# Nanobody variants against ferrous iron transport protein A

The target was ferrous iron transport protein A from Micrococcales: MTLHESPVGASFRVTAVRLSAPAALRLSEMGIRLGTLAYVSQRAAFGGRVVAVAGSRFALDGGTAGLIDVEALAGRP

The starting nanobody, numbered sequentially along its chain, was: QVQLVESGGGLVQAEGSLRLSCLVSGDYFGDASLGWYRQAPGKQREFVARIASDGSTNYADSVRGRFTISKDNSKKTLYLQMGSLQPEDTAVYYCRLDFLFPYWGQGTQVTVSS

Modelled complex:
Amino acid sequence: MTLHESPVGASFRVTAVRLSAPAALRLSEMGIRLGTLAYVSQRAAFGGRVVAVAGSRFALDGGTAGLIDVEALAGRP
Amino acid sequence: QVQLVESGGGLVQAEGSLRLSCLVSGDYFGDASLGWYRQAPGKQREFVARIASDGSTNYADSVRGRFTISKDNSKKTLYLQMGSLQPEDTAVYYCRLDFLFPYWGQGTQVTVSS
């Protein structure tokens, strides 16, 4: 599934980043890369998500969220 | 760096048509949502239309059926085709790119005379 489909409060692991190389590099610089553990803290406009990773929060619009594949972490904090 | 430059604004008679363009230089054109916003005198900036990287679109109710958003990835250009223009469409129109945070253009004036 993608980050776009993840509900508020969901914890996840990033399984793929299907963005251009400059965009993927930018996300990686902010801590979002293959294998990243994070959670959805809030919704944003137009299907966007606010993602919390390593004590920081980042808004990702719906387009970006739809290009990040994730797996849900059931029962994890 | 991302820069957005709008063009195509001007004066047009009611019921007329106008096509706005937004040239995006730099990165992220294909990775993020692109959109148009407008600000009329004395009002807050309002959403007009957006197109996501997958081509899906959303429109404000006030423009649905009259305006069409599109993009050309090879030219890194976002378009707004505006038809059936009315005086209440008079505003400064802004191009916006959304990747992690918004990038804005400087705006182009559209004036619709009755």

All structures and effects on binding were computed predictions, not measurements.

## CDR edits around the target's Pro22 to Met30 helix

Variant 1, bearing Asn58 to Lys in CDR2 and Leu100 to Val in CDR3, was predicted to underperform its parent, the starting design. Leu100 had rested against target Arg26, Leu27 and Met30, while Asn58 had grazed target Phe46. The variant could not be placed reliably. The shorter valine may not have reached the helix, but its effect was not separated from the lysine's.

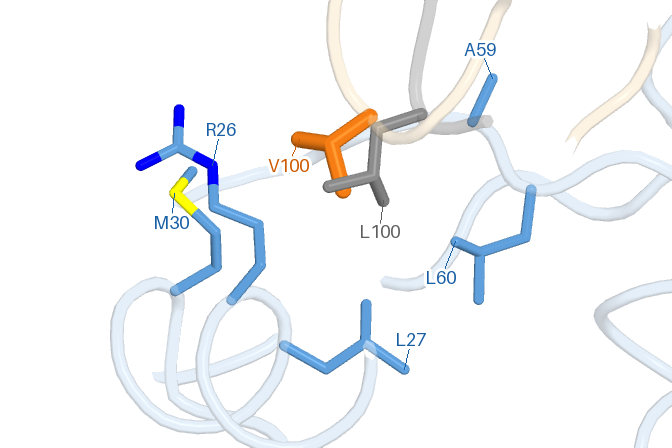
Binder Leu100 to Val is shown with the old side chain gray, the new one orange, and target residues including Arg26, Leu27 and Met30 blue. Dashes in these pictures mark polar contacts in a single prediction; the description keeps to bonds found in a majority of the models.

With Asp27 to Arg in CDR1 and Phe99 to Tyr in CDR3, variant 2 was expected to bind worse. Asp27 had contacted target Pro22, and Phe99 had nestled among target Leu19, Ala23, Arg26 and Leu27. No dependable binding mode emerged. A hydroxyl could be costly in that largely nonpolar site, although the charge reversal at position 27 may also have contributed.

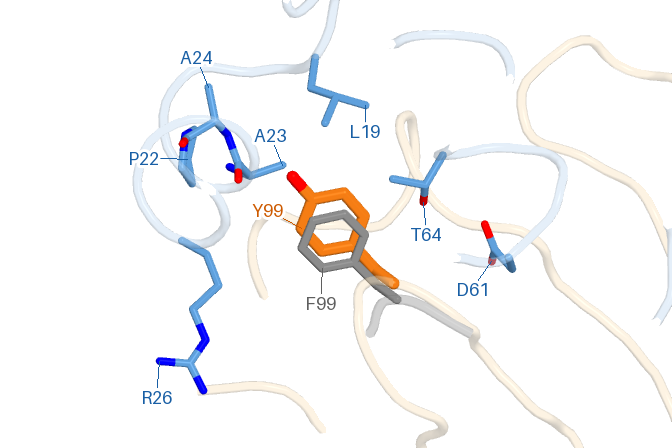
Binder Phe99 to Tyr is overlaid on the parent's pose near target Leu19, Ala23 and Arg26.

Versus the parent, variant 3, with Asp27 to Gly and Tyr28 to Ser in CDR1, bound worse in the prediction. The original residues had covered target Pro22 and Ala23, respectively, and the variant's placement was uncertain. Smaller side chains probably left less surface against the helix, and glycine may have loosened the loop.

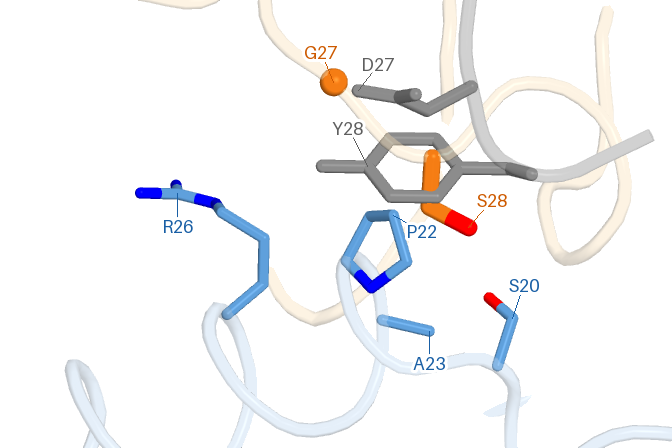
Binder Asp27 to Gly and Tyr28 to Ser appear with target Ser20, Pro22, Ala23 and Arg26.

## Around target Asp61, Gly63 and Ser20

Variant 4 paired Ser56 to Thr in CDR2 with Asp98 to His in CDR3, which improved predicted binding. Neither residue at position 56 made a lasting contact. Asp98 had lain at the edge of target Asp61, whereas His98 settled against target Ala59. Relief of repulsion between two carboxylates is a reasonable explanation, although neither edit was tested alone. Both were carried forward.

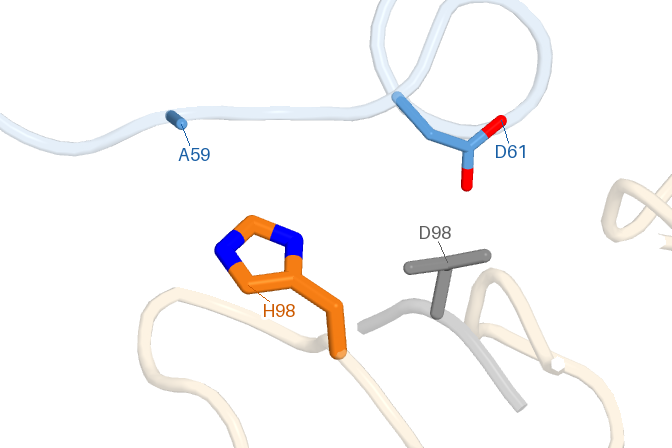
Binder Asp98 to His is shown beside target Ala59 and Asp61.

Compared with this new parent, variant 5, carrying Ser33 to Arg in CDR1 and Phe99 to Ser in CDR3, showed a large loss of predicted affinity. Ser33 had sat against target Asp61, and Phe99 against target Leu19 and the adjoining helix. The variant had no reliable pose. Serine presumably left the aromatic ring's site unfilled, while arginine may have crowded the area around target Asp61.

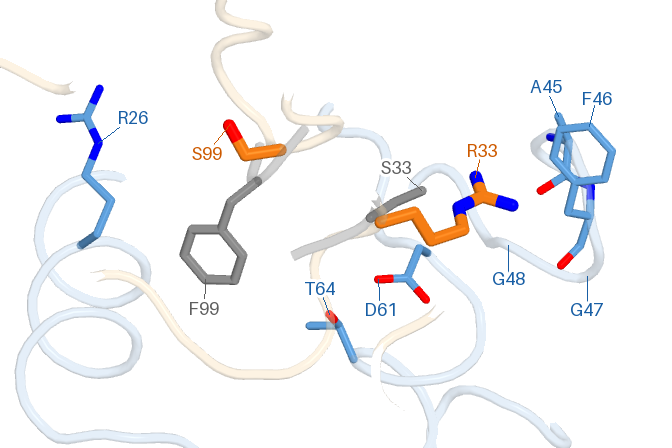
Binder Ser33 to Arg and Phe99 to Ser are overlaid on the parent's pose with target Arg26, Phe46, Asp61 and Thr64.

Variant 6, bearing only Ser53 to Asn in CDR2, was predicted to outperform the parent. Serine had merely brushed target Asp61, Gly63 and Thr64, whereas asparagine lay against Gly63 and hydrogen-bonded to its backbone. Glycine leaves the main chain accessible, which probably suited the longer amide. Binder Ser33 also exchanged packing for a hydrogen bond to target Asp61, and binder Asp31 and Phe99 gained packing against target Ser20 and Thr64, respectively. The edit was kept.

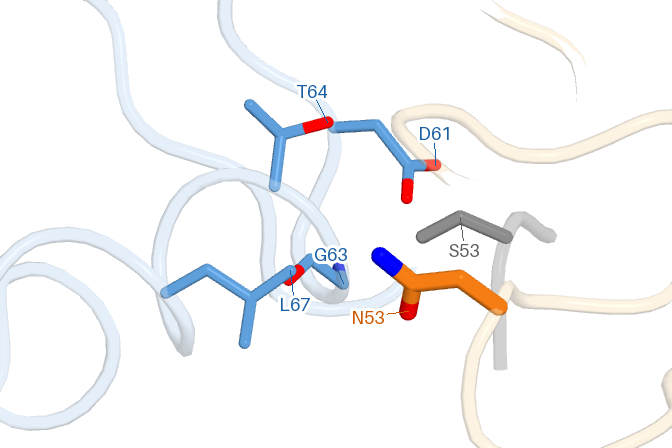
Binder Ser53 to Asn appears with target Asp61, Gly63, Thr64 and Leu67.

With Asp31 to Ser in CDR1, variant 7 was expected to bind far worse. Serine kept a hydrogen bond to target Ser20 and a main-chain bond to target Thr64. However, it lost aspartate's bond to the Ser20 backbone and its packing against target Leu19, Ser20 and Ala23. The bond from binder Asn53 to target Gly63 also disappeared. A short hydroxyl apparently could not replace a carboxylate that engaged both side chain and backbone.

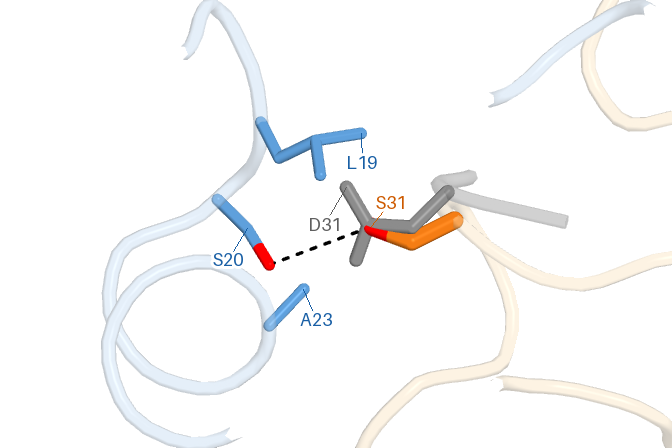
Binder Asp31 to Ser is shown against target Leu19, Ser20 and Ala23.

Against the same parent, Ser33 to Asn in CDR1 made variant 8 bind far worse in the model. Asparagine touched target Asp61 but lacked serine's hydrogen bond to it. Binder Arg50 lost its salt bridge to that aspartate, and binder Asp31 lost its main-chain bond to target Thr64. The larger amide seems to have fitted poorly and disturbed its neighbours.

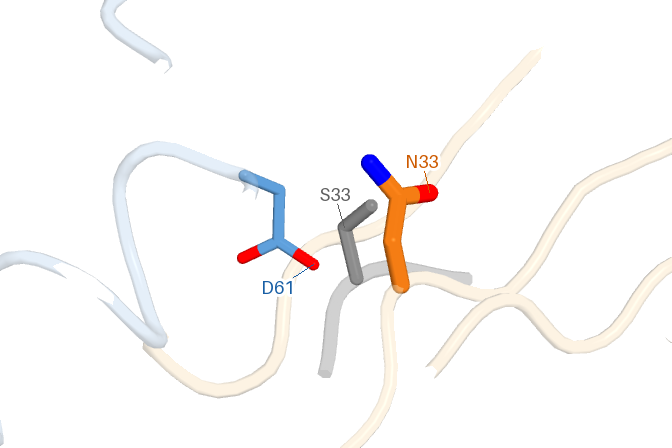
Binder Ser33 to Asn is shown beside target Asp61.

## CDR1 and its neighbouring loops

Variant 9 combined Gly30 to Asp in CDR1 with Pro102 to Gly in CDR3, which greatly improved predicted binding. Asp30 only skimmed target Leu67, and position 102 had no steady contact before or after, so direct contacts did not explain the gain. Elsewhere, binder Ala32 met target Asp61, Leu100 met target Met30, and Arg50 hydrogen-bonded to the backbone of target Phe46. Arg50 gave up its salt bridge, and Phe99 its contact with target Leu19. Exchanging glycine and proline residues alters backbone freedom, so the loops may have settled differently. Both edits passed into the new parent.

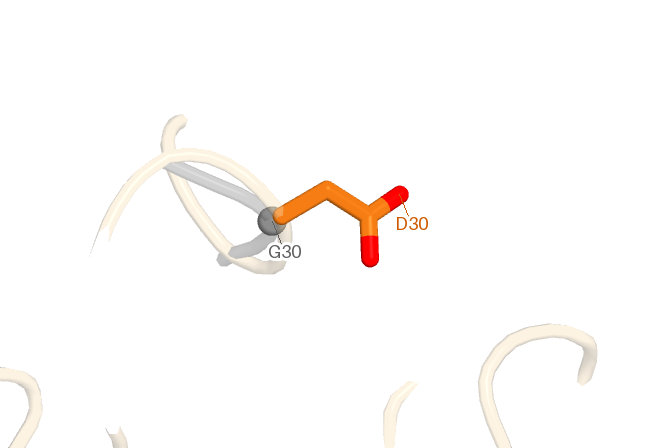
Binder Gly30 to Asp is shown with no target residue near enough to draw.

Compared with that parent, variant 10, carrying Asp27 to Thr in CDR1 and Asn53 to Ser in CDR2, showed a large drop in computed affinity. Threonine preserved the contact with target Pro22, but serine lost the bond to the target Gly63 backbone. Binder Ala32 and the Ser33 main chain also disengaged from target Asp61. The contacts suggested position 53 as the likelier cause.

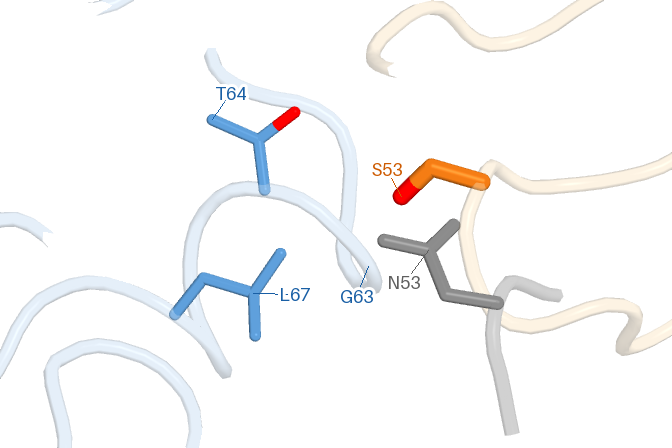
Binder Asn53 to Ser appears with target Gly63, Thr64 and Leu67.

Variant 11, bearing Asp31 to Ser in the updated CDR1, was predicted to fall far short of the parent. Asp31 had again held target Ser20 through both side chain and backbone, and without it the binder could not be positioned with confidence. The new aspartate next door, at position 30, evidently did not compensate.

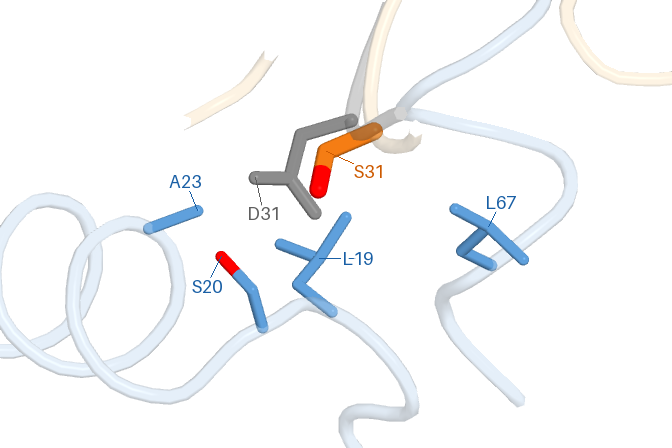
Binder Asp31 to Ser is overlaid on the parent's pose with target Leu19, Ser20, Ala23 and Leu67.

With Ser33 to Arg in CDR1 and Phe101 to His in CDR3, variant 12 was expected to bind much worse. Arginine reached target Phe46 and formed a salt bridge with target Asp61, replacing serine's side-chain and main-chain hydrogen bonds. Binder framework residue Phe47 lost its contact with target Phe46. His101 only grazed target Arg26, whereas phenylalanine had leaned on target Met30. Either edit could have contributed, but arginine's bulk may have cost more than its charge pairing returned.

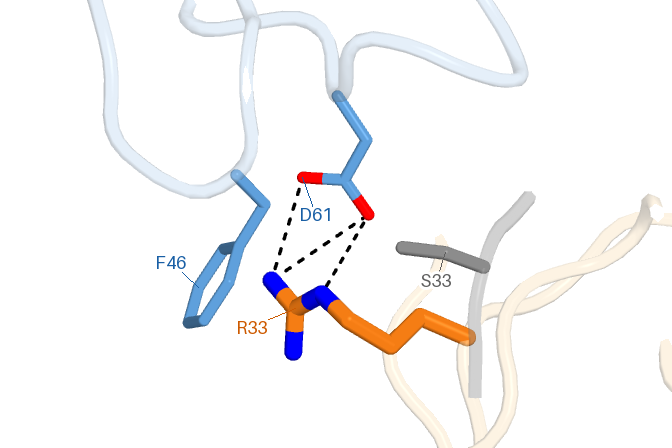
Binder Ser33 to Arg is shown with target Phe46 and Asp61.

## Facing target Pro22 and Gly63

Versus the parent, variant 13, with Tyr28 to Phe in CDR1 and Asn53 to Ser in CDR2, bound far worse in the prediction. Phe28 retained target Pro22 and Ala23 and added Arg26. Ser53 again lacked the bond to target Gly63, and binder Asp31 lost packing against target Leu19 and Ser20. Because the ring kept its contacts, the serine was the more plausible cause.

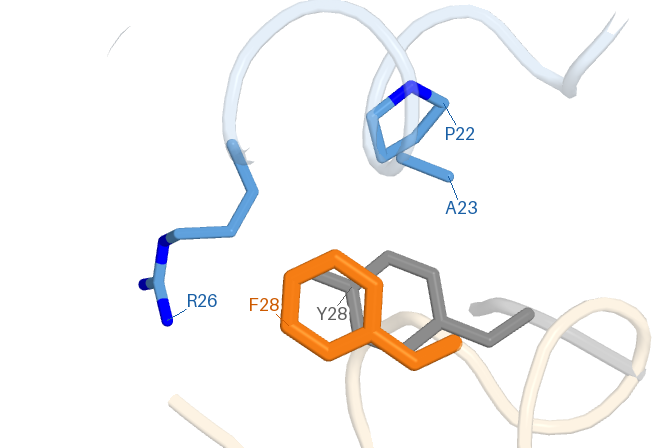
Binder Tyr28 to Phe appears with target Pro22, Ala23 and Arg26.

Variant 14 carried Asn53 to Ser alone, which severely impaired modelled binding. The hydrogen bond and close packing at target Gly63 were lost, as was the contact of binder Phe99 with target Thr64. A restored salt bridge from binder Arg50 to target Asp61 did not make up the difference. This edit could therefore have accounted for the losses in variants 10 and 13.

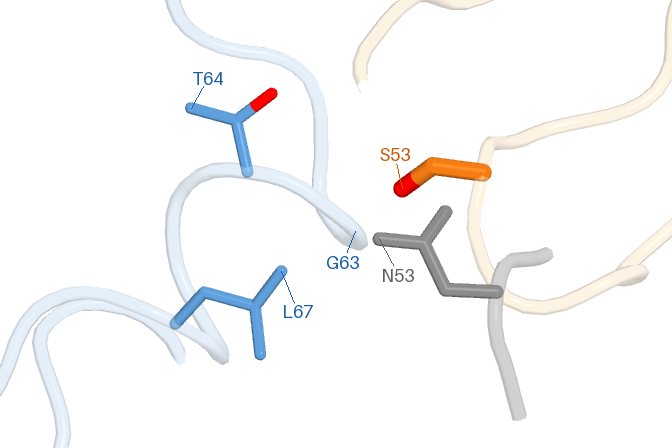
Binder Asn53 to Ser is shown near target Gly63, Thr64 and Leu67.

In comparison with the parent, variant 15, carrying Tyr28 to Phe in CDR1 and Phe101 to Arg in CDR3, showed little change in predicted affinity. Phe28 covered target Pro22 and Ala23 as tyrosine had. Arg101 gave up the contact with target Met30 and found no stable replacement. Unless the edits offset each other, both the hydroxyl at position 28 and the ring at 101 were dispensable. Neither edit was kept.

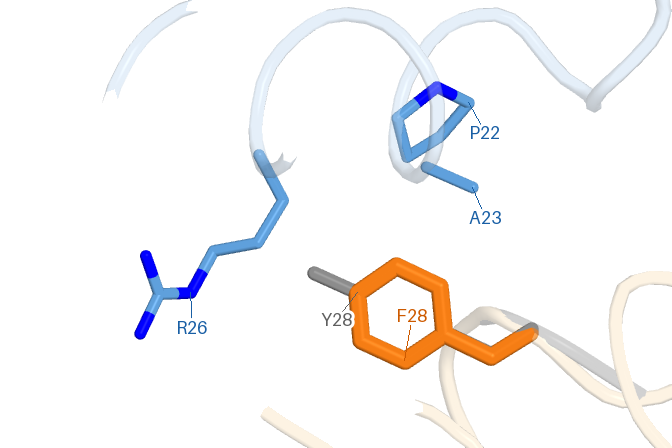
Binder Tyr28 to Phe is shown against target Pro22, Ala23 and Arg26.

Variant 16, bearing Asp27 to Asn in CDR1, was predicted to perform much like the parent. The similarly sized amide still rested on target Pro22, suggesting that this contact needed no negative charge. Binder Phe99 lost touch with target Thr64 at no evident cost. The parent was retained.

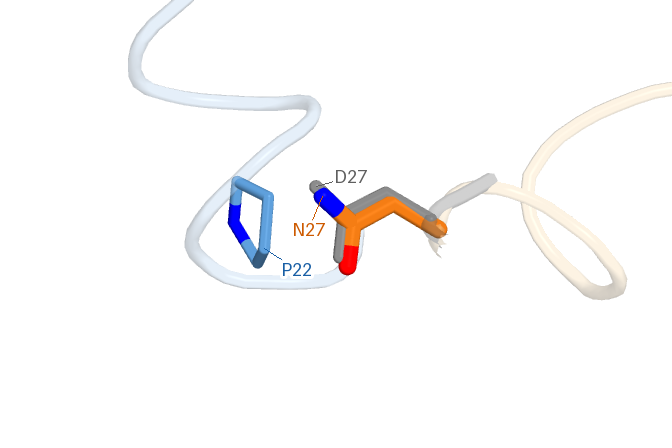
Binder Asp27 to Asn is shown beside target Pro22.

## The whole interface

The best design was variant 9, which was predicted to bind far better than the starting nanobody and had a confidently modelled interface. It had accumulated Gly30 to Asp, Ser53 to Asn, Ser56 to Thr, Asp98 to His and Pro102 to Gly.

Its sequence was: QVQLVESGGGLVQAEGSLRLSCLVSGDYFDDASLGWYRQAPGKQREFVARIANDGTTNYADSVRGRFTISKDNSKKTLYLQMGSLQPEDTAVYYCRLHFLFGYWGQGTQVTVSS

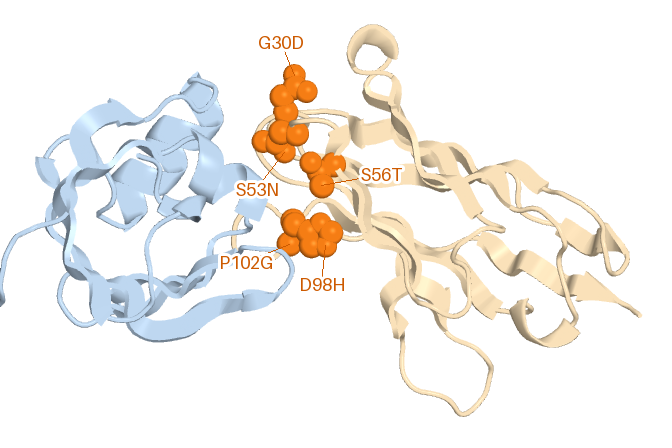
The final complex shows the target in pale blue and the binder in pale orange, with side chains that differ from the start as orange spheres.

The predictions favored closely fitted polar side chains at three binder positions, each supported by single edits. Asp31 bonded to the side chain and backbone of target Ser20, the small Ser33 to target Asp61, and Asn53 to the backbone of target Gly63. Shortening residue 31 or 53 to serine, or enlarging residue 33, was strongly disfavored, and a salt bridge to target Asp61 did not rescue variants that lost these bonds.

Around these bonds, the favored design kept nonpolar Phe99 and Leu100 against the target's Ala23 to Met30 stretch, an aromatic residue 28 over target Pro22 and Ala23, and Phe47, Arg50 and Asn58 against target Phe46. Smaller residues at binder positions 28, 99 and 100, and tyrosine at 99, were disfavored, though only in paired edits. Paired edits likewise favored histidine over aspartate at 98, near target Asp61, and Asp30 together with Gly102. Binder positions 27 and 101 appeared more tolerant, accepting asparagine and, alongside Phe28, arginine, respectively, with little change in predicted binding.